The target is a pyridoxamine 5'-phosphate oxidase family protein from Streptomyces.

Target sequence: MSQNDAFRSLDRQECLRLLSKVAVGRVVYTRQALPAVLPINFSLDTDASVLLCTSPDSDLVRAIDGVVVAFEADEFDAATRSGWSVVVTGRATVVTEPAEHERLSQDGPMSWMPLQEAVYVRIESEMVTGRELNGARARGNP

Starting binder sequence: MKSKEEKKKEIEELLKEIEPLLEFMPDNIRKLVIEQIEEIMENEDEEALEEKIQQLKGLIIILRFALEHFGFEEEEEKKKN

The two are predicted to dock like this:
């Protein structure tokens, strides 16, 4: 009865397609051996890496540069009790190459909060897992 | 306060805890984790021992989080028997 028939595992292509439908996710990382979660704007680059945009003063940058982190995005409809959740696990790196920074400033994610200067972080999509919940099936047979 | 020897022993225990977690990871994540551990361990400063402990503990948290998301289906599969 468990986590049962209501959840379906998603393959990589399905996960990446779903990620492209939303603009906000959550970086899951640690600080001083404690979990931390930060909602943040993101987009997918052409190589399917997750791109984040934040301020240069963000503690996030210092905490995750060169570190394996998780990134989660989801979309759920409470009325139908359906939706999906995707987690990307990979190394986060701060984008320092000037040509790449310039490209991202034109094509990359935009913070919903105004930033005078942007710092971009890339999370490699080395491991991508996803789950889908279908509320009609879950209600039909608990 | 933990002594230097106690901190070094804790680091070894944390590394042993990480090893079985890696067996469930794809090769590319396993490589990244090993590279991260090597970078953590490069610092020979004795004042860095506590920082290493915190970094290794943080890594374990992330790996377990990823595995719980992954392993949800494995638990379900066993219960169907």
């Amino acid at each position: 009865m468990s986590q049962n028939d209501a959840f379906r595992s998603l393959d990589r292509q399905e996960c990446l397609r779903l990620l492209s439908k939303v603009a906000v996710g959550r970086v899951v990382y640690t600080r001083q051996a404690l979990p931390a979660v930060l909602p943040i704007n993101f987009s997918l680059d052409t190589d399917a890496s997750v791109l984040l945009c934040t301020s240069p003063d963000s503690d996030l940058v210092r905490a995750i540069d060169g570190v394996v982190v998780a990134f989660e995005a989801d979309e759920f409809d409470a009325a139908t009790r359906s939706g999906w959740s995707v987690v990307v696990t990979g190394r986060a790196t701060v984008v320092t190459e000037p040509a790449e920074h310039e490209r991202l400033s034109q094509d990359g994610p935009m913070s919903w909060m105004p930033l005078q200067e942007a710092v971009y972080v890339r999370i490699e999509s080395e491991m991508v897992t996803g789950r889908e919940l279908n509320g009609a099936r879950a209600r039909g047979n608990p | 306060m933990k002594s230097k020897e106690e901190k070094k022993k804790e680091i070894e225990e944390l590394l042993k805890e990480i090893e079985p977690l890696l067996e469930f990871m794809p090769d590319n994540i396993r490589k990244l984790v090993i590279e991260q551990i090597e970078e953590i361990m490069e610092n020979e400063d004795e004042e860095a021992l506590e920082e290493k402990i915190q970094q290794l503990k943080g890594l374990i948290i992330i790996l377990r989080f990823a595995l719980e998301h992954f392993g949800f289906e494995e638990e379900e599969e066993k219960k169907k028997n």

All structures and effects described here are computed predictions, and none has been confirmed by experiment.

## Position 26

Problem: What follows from changing the binder's loop residue proline 26 to isoleucine?

Solution: The replacement is predicted to diminish binding sharply. Pro26 rests against target Met127, whereas the mutant has no reliable placement. Proline's rigid ring may help shape the loop.

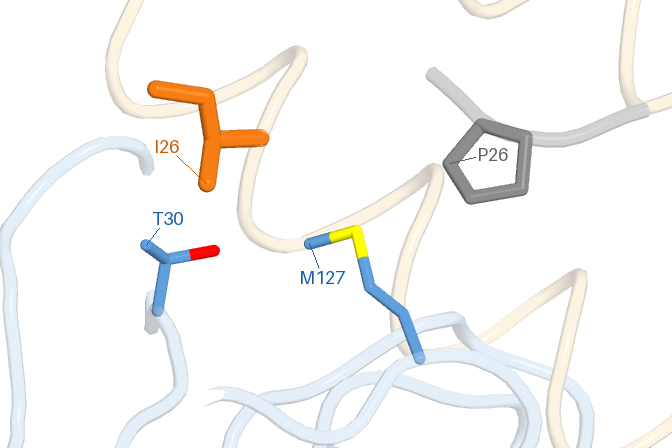
Proline 26 (gray) to isoleucine (orange), overlaid on the earlier pose, with target Thr30 and Met127 in blue. These views use one predicted model apiece and draw its polar contacts as dashes; the text counts only contacts that most of the models share.

## Position 76

Problem: Does changing binder glutamate 76 to histidine in helix 3 matter?

Solution: Predicted binding is essentially unchanged, so the starting design stays. Glu76 only grazes the target's N-terminus, and histidine makes no lasting contact.

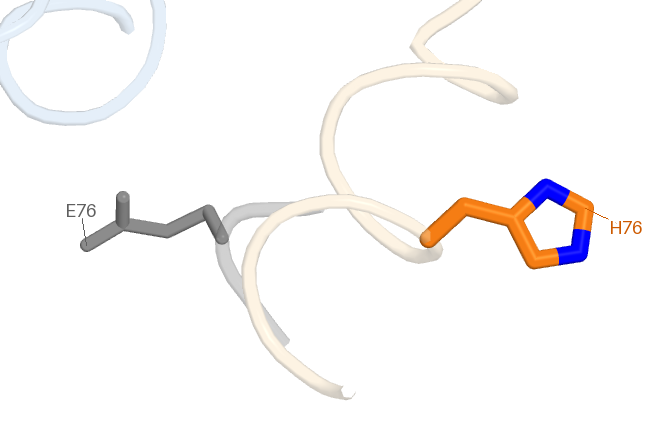
Glutamate 76 to histidine, with the old binder overlaid on the new pose and no target residue nearby.

## Position 32

Problem: What about binder leucine 32 to alanine, in helix 2?

Solution: The mutant is predicted to bind more tightly and becomes the best design so far. Leucine lies against target Arg91 and Glu126, which alanine only brushes. Binder Glu39 gains a salt bridge to Arg91 and binder Gln36 packs against target Val68, although binder Asn28 loses its hydrogen bonds to Glu126 and binder Phe70 leaves target Met127. The smaller side chain may let the helix settle differently.

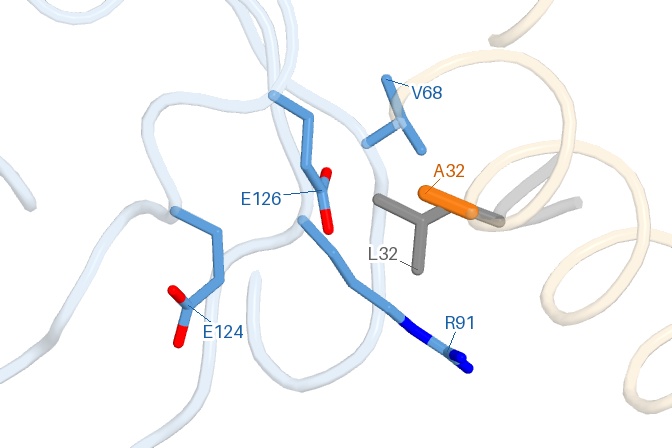
Leucine 32 to alanine, with target Val68, Arg91 and Glu126.

## Position 65

Problem: What happens on changing binder phenylalanine 65 to glycine?

Solution: The predicted effect is strongly negative. Phe65, in helix 3, covers target Val28, Ala70 and Val87, and the mutant finds no dependable pose. Glycine probably leaves this hydrophobic patch bare and loosens the helix.

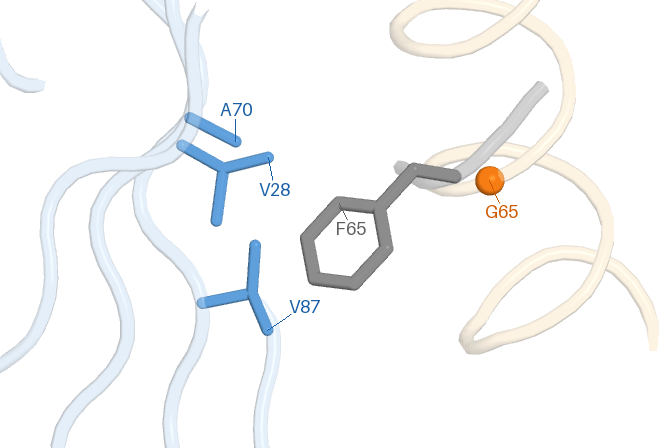
Phenylalanine 65 to glycine, with target Val28, Ala70 and Val87.

## Position 58

Problem: How does the binder respond to glycine 58 to leucine?

Solution: It is predicted to bind far more weakly. Gly58 skims target Thr30 and Ala33, while the mutant cannot be placed confidently. Helix 3 may pass too close here to fit leucine.

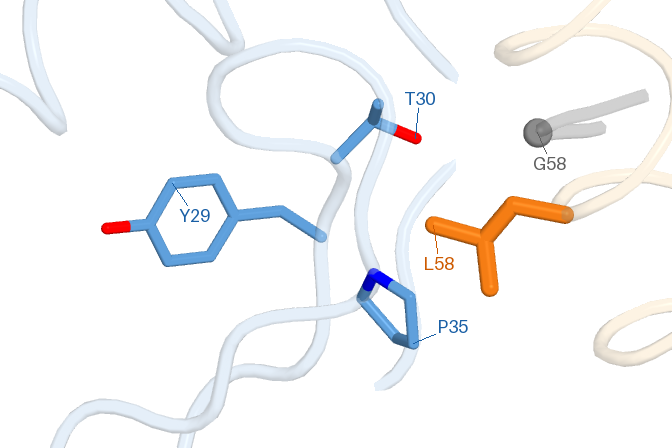
Glycine 58 to leucine, with target Tyr29, Thr30 and Pro35.

## Position 36

Problem: What does binder glutamine 36 to tyrosine do?

Solution: It is predicted to diminish binding greatly. Gln36, in helix 2, lies against target Val67 and Val68 and hydrogen-bonds to the latter's backbone. The mutant's pose is uncertain, perhaps because a bulky ring cannot reproduce that fit.

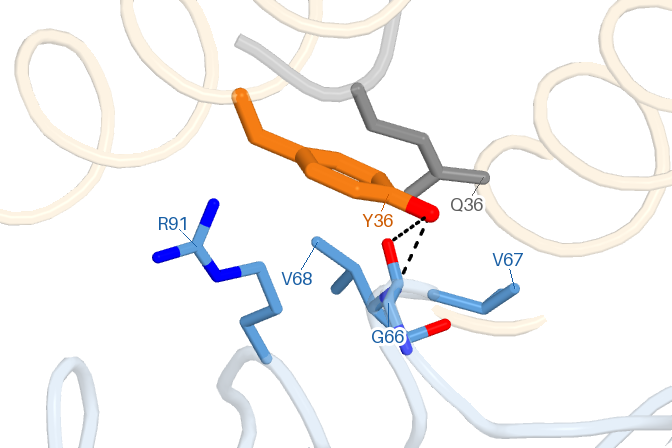
Glutamine 36 to tyrosine, with target Val67, Val68 and Arg91.

## Position 26 again

Problem: How does binder proline 26 to tryptophan fare?

Solution: The mutant is predicted to bind more weakly. Tryptophan extends the contact from target Met127 to Val128 and Thr129, and binder Asn28 regains a hydrogen bond to target Glu126. These gains do not explain the decline, which may again reflect losing proline's rigidity.

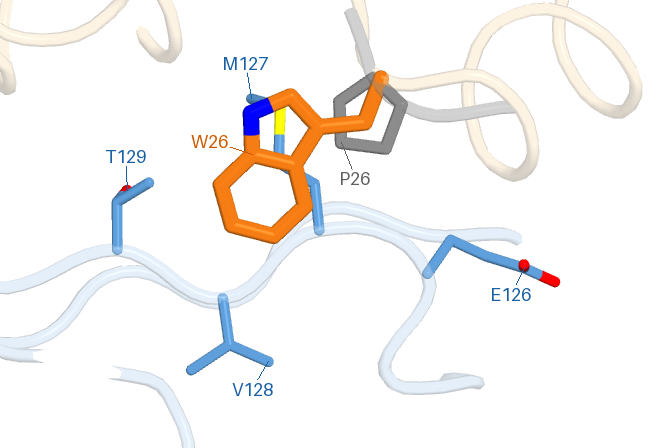
Proline 26 to tryptophan, with target Met127, Val128 and Thr129.

## Positions 39, 62 and 66

Problem: What comes of combining binder glutamate 39 to histidine, isoleucine 62 to tryptophan and alanine 66 to glutamine?

Solution: The predicted effect is severely negative. Glu39 pairs with target Arg91, Ile62 nestles among target residues 28–30, Val68 and Val69, and Ala66 meets target Thr89. No clear pose remains. Crowding or the lost charge could be responsible, but neither is tested alone.

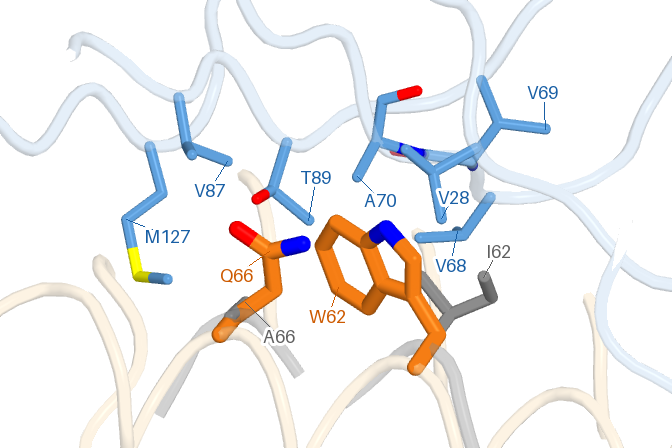
Isoleucine 62 to tryptophan and alanine 66 to glutamine, overlaid on the earlier pose, with target Val28, Val68 and Thr89.

## Position 28

Problem: What is the effect of binder asparagine 28 to tyrosine?

Solution: Much weaker binding is predicted. Asn28, in helix 2, sits against target Glu126, and the mutant has no trustworthy pose. The ring may be too large for this spot.

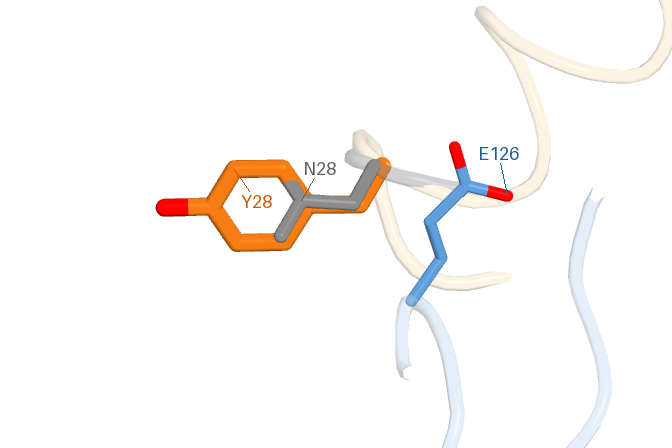
Asparagine 28 to tyrosine, with target Glu126.

## Positions 25, 65 and 70

Problem: What if the binder takes methionine 25 to glutamine, phenylalanine 65 to serine and phenylalanine 70 to methionine?

Solution: Together they are predicted to diminish binding drastically. The original residues touch target Met127, the Val28 patch and Thr129, respectively, while the mutant's placement is unresolved. Losing Phe65 could suffice, judging by the glycine mutant.

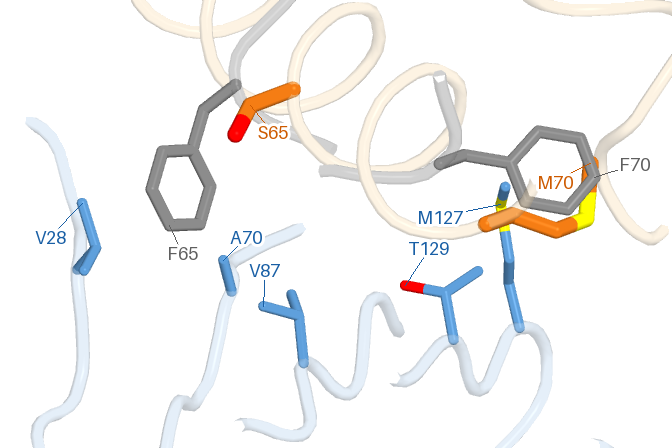
Phenylalanine 65 to serine and phenylalanine 70 to methionine, with target Val28, Val87 and Thr129.

## Positions 32, 57 and 69

Problem: How do binder alanine 32 to leucine, lysine 57 to arginine and histidine 69 to glutamine combine?

Solution: The predicted effect is negative. Leucine reverses the earlier contact shifts, and arginine meets target Ala33 as lysine does. Gln69 still touches target Val87 and Thr129, but lacks histidine's hydrogen bonds to Ser85 and Thr129 and its wider packing. Positions 32 and 69 may both contribute.

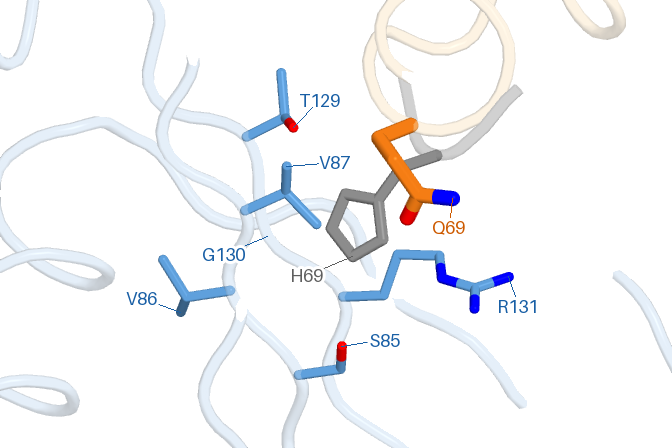
Histidine 69 to glutamine, with target Ser85, Val87, Thr129 and Arg131.

## Position 68

Problem: Does binder glutamate 68 to alanine make a difference?

Solution: It is predicted to boost binding, and this mutant becomes the best design so far. Glu68 grazes target Arg131, while alanine makes no persistent contact. Binder Gln36 and His69 lose packing against target Val68 and Val86, respectively. The contacts do not explain the gain, though alanine may stabilize helix 3.

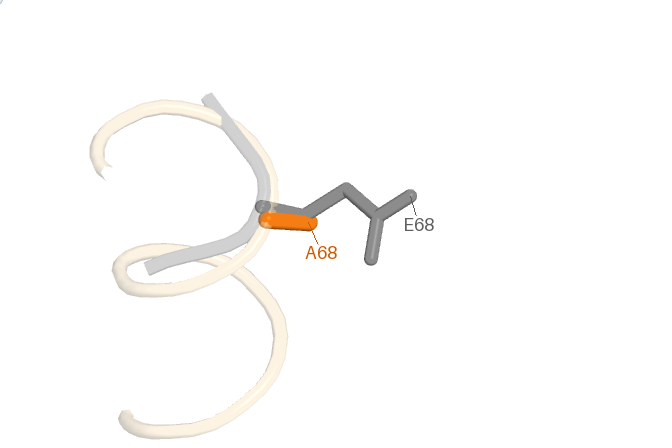
Glutamate 68 to alanine, with no target residue close enough to show.

## Positions 35, 59 and 69

Problem: What results from binder glutamate 35 to asparagine, leucine 59 to methionine and histidine 69 to asparagine?

Solution: The mutant is predicted to bind much more weakly. Glu35 forms a salt bridge with target Arg91, Leu59 brushes target Val68, and His69 spans target Val87 and residues 129–131. No convincing pose survives. Losing histidine is a plausible but unisolated cause.

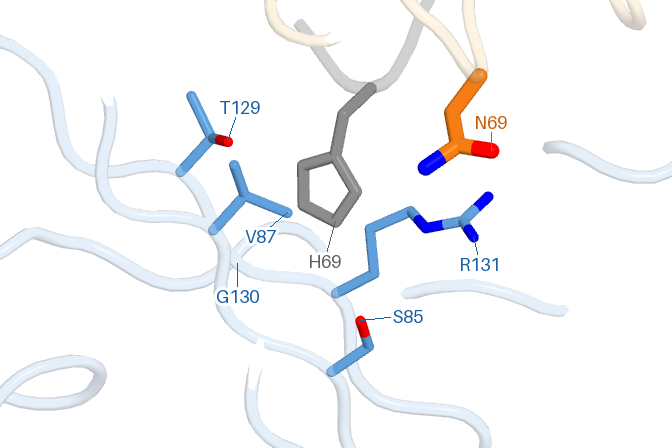
Histidine 69 to asparagine, overlaid on the earlier pose, with target Val87, Thr129 and Arg131.

## Position 36 again

Problem: What about binder glutamine 36 to glutamate?

Solution: Here the predicted effect is strongly negative. Gln36 touches target Val67 and hydrogen-bonds to the Val68 backbone, whereas the mutant's position is uncertain. Glutamate keeps the shape but adds a charge, which this design may accommodate poorly.

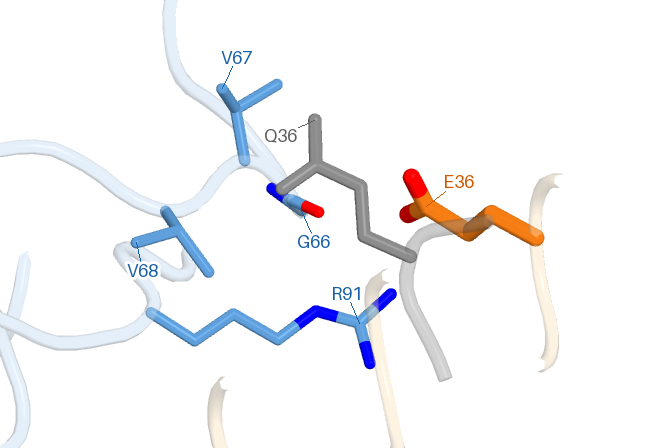
Glutamine 36 to glutamate, overlaid on the earlier pose, with target Val67, Val68 and Arg91.

## Positions 28, 29 and 71

Problem: How does the binder fare with asparagine 28 to serine, isoleucine 29 to leucine and glycine 71 to serine?

Solution: Tighter binding is predicted, and all three replacements join the best design so far. Ser28 adds a hydrogen bond to the backbone of target Glu126. Leu29 keeps isoleucine's contacts with target Thr89, Glu126 and Met127, and neither residue at 71 steadily touches the target. The new bond may help, but the credit cannot be separated.

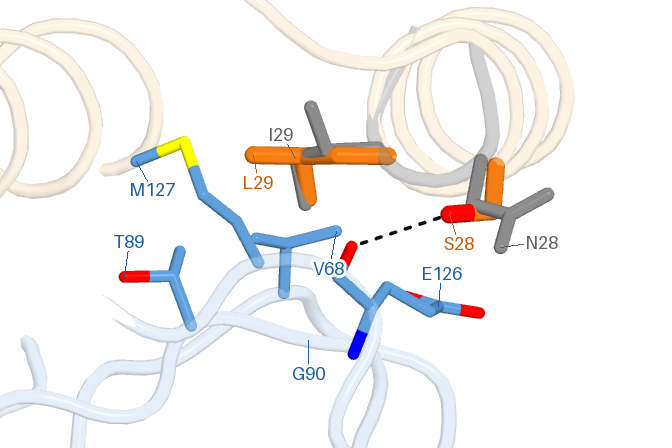
Asparagine 28 to serine and isoleucine 29 to leucine, with target Thr89, Glu126 and Met127.

## Position 54

Problem: What does binder glutamine 54 to lysine change?

Solution: The predicted effect is neutral, and the replacement is not kept. Both residues touch target Gln32. Lysine adds a hydrogen bond to this loop residue, perhaps too exposed to water to matter.

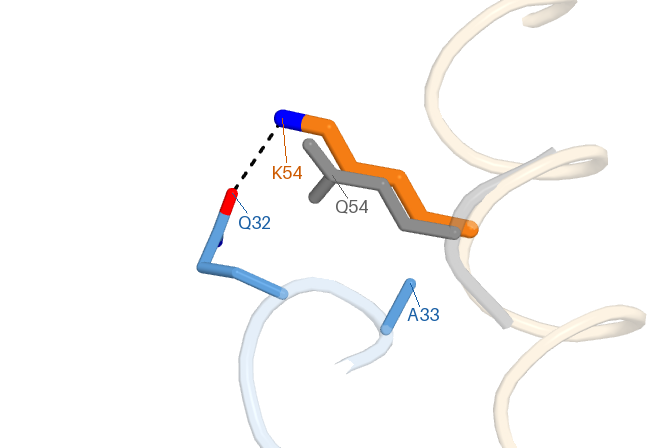
Glutamine 54 to lysine, with target Gln32 and Ala33.

## Positions 32, 35 and 62

Problem: What follows from binder alanine 32 to glycine, glutamate 35 to isoleucine and isoleucine 62 to valine?

Solution: Predicted binding barely moves, so none is retained. Position 32 still only skims the target, Ile35 trades the salt bridge with target Arg91 for packing, and Val62 keeps target Tyr29, Val68 and Val69 but loses Val28 and Thr30. The salt bridge seems dispensable in this combination.

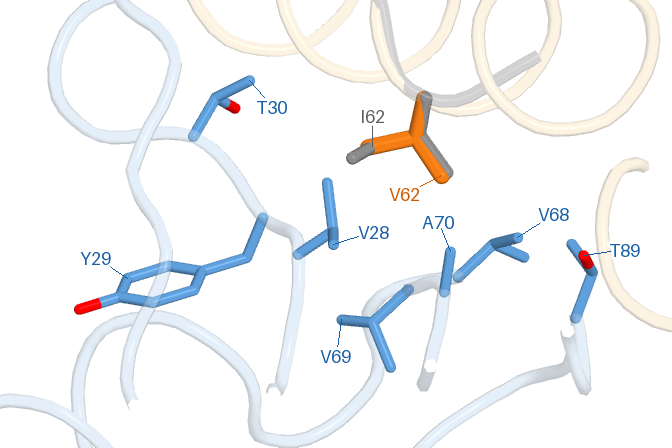
Isoleucine 62 to valine, with target Val28, Tyr29, Thr30, Val68 and Val69.

## Position 36 with Ser28, Leu29 and Ser71

Problem: What does binder glutamine 36 to glutamate do in this background?

Solution: Binding is predicted to stay about level, and glutamine remains. Glutamate preserves the contact with target Val67 and the hydrogen bond to the Val68 backbone. The contacts do not explain the contrast with the earlier mutant, but tolerance seems to depend on the rest of the binder.

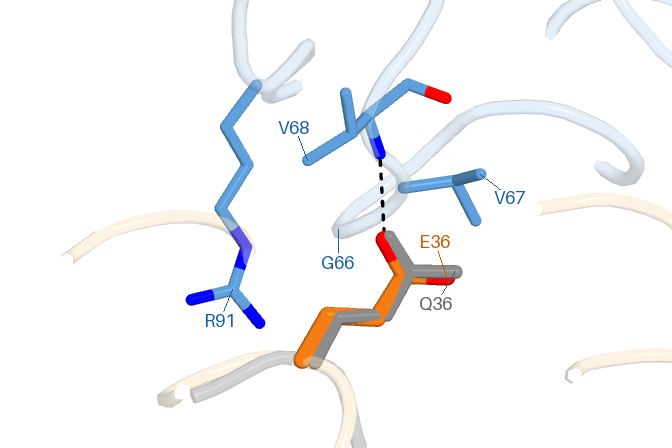
Glutamine 36 to glutamate, with target Val67, Val68 and Arg91.

## Positions 26, 73 and 76

Problem: What happens with binder proline 26 to histidine, glutamate 73 to proline and glutamate 76 to valine?

Solution: The set is predicted to diminish binding. His26 still meets target Met127, Pro73 loses glutamate's faint contact with target Phe7 and Ser9, and position 76 stays unengaged. Removing the loop's proline or putting one into helix 3 could each disturb the backbone.

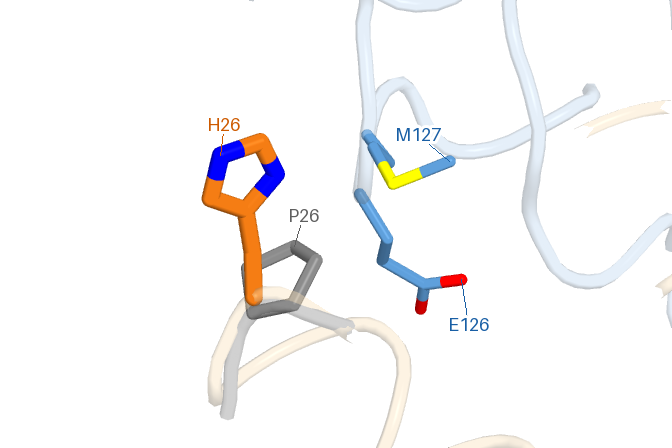
Proline 26 to histidine, with target Glu126 and Met127.

## What the predictions favor

The best design overall carries asparagine 28 to serine, isoleucine 29 to leucine, leucine 32 to alanine, glutamate 68 to alanine and glycine 71 to serine. It is predicted to bind far more tightly than the start, with a confidently modelled interface.

Final binder sequence: MKSKEEKKKEIEELLKEIEPLLEFMPDSLRKAVIEQIEEIMENEDEEALEEKIQQLKGLIIILRFALAHFSFEEEEEKKKN

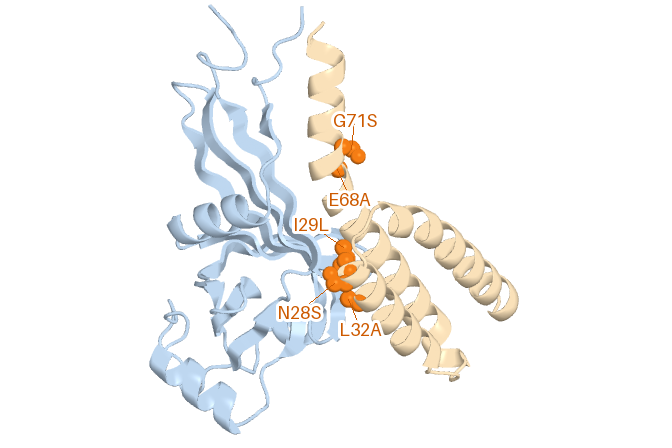
The final complex, with the target pale blue, the binder pale orange and the changed side chains as orange spheres.

The predictions favor hydrophobic cover of the target's strands: binder Phe65 over Val28, Ala70 and Val87, a medium aliphatic residue at 62 beside Val68 and Val69, and binder Leu29 against Thr89 and Met127. Hydrogen bonds border this core, from binder His69 to target Ser85 and Thr129, binder Ser28 to the target's Glu126 backbone, and binder Gln36 to its Val68 backbone.

In the binder, they also favor proline at 26, glycine at 58 and alanine at 32 and 68, while positions 54 and 76 appear tolerant. They argue against stripping the rings from 65 and, less certainly, 69, and against adding bulk at 28, 36, 58 and possibly 62 or 66.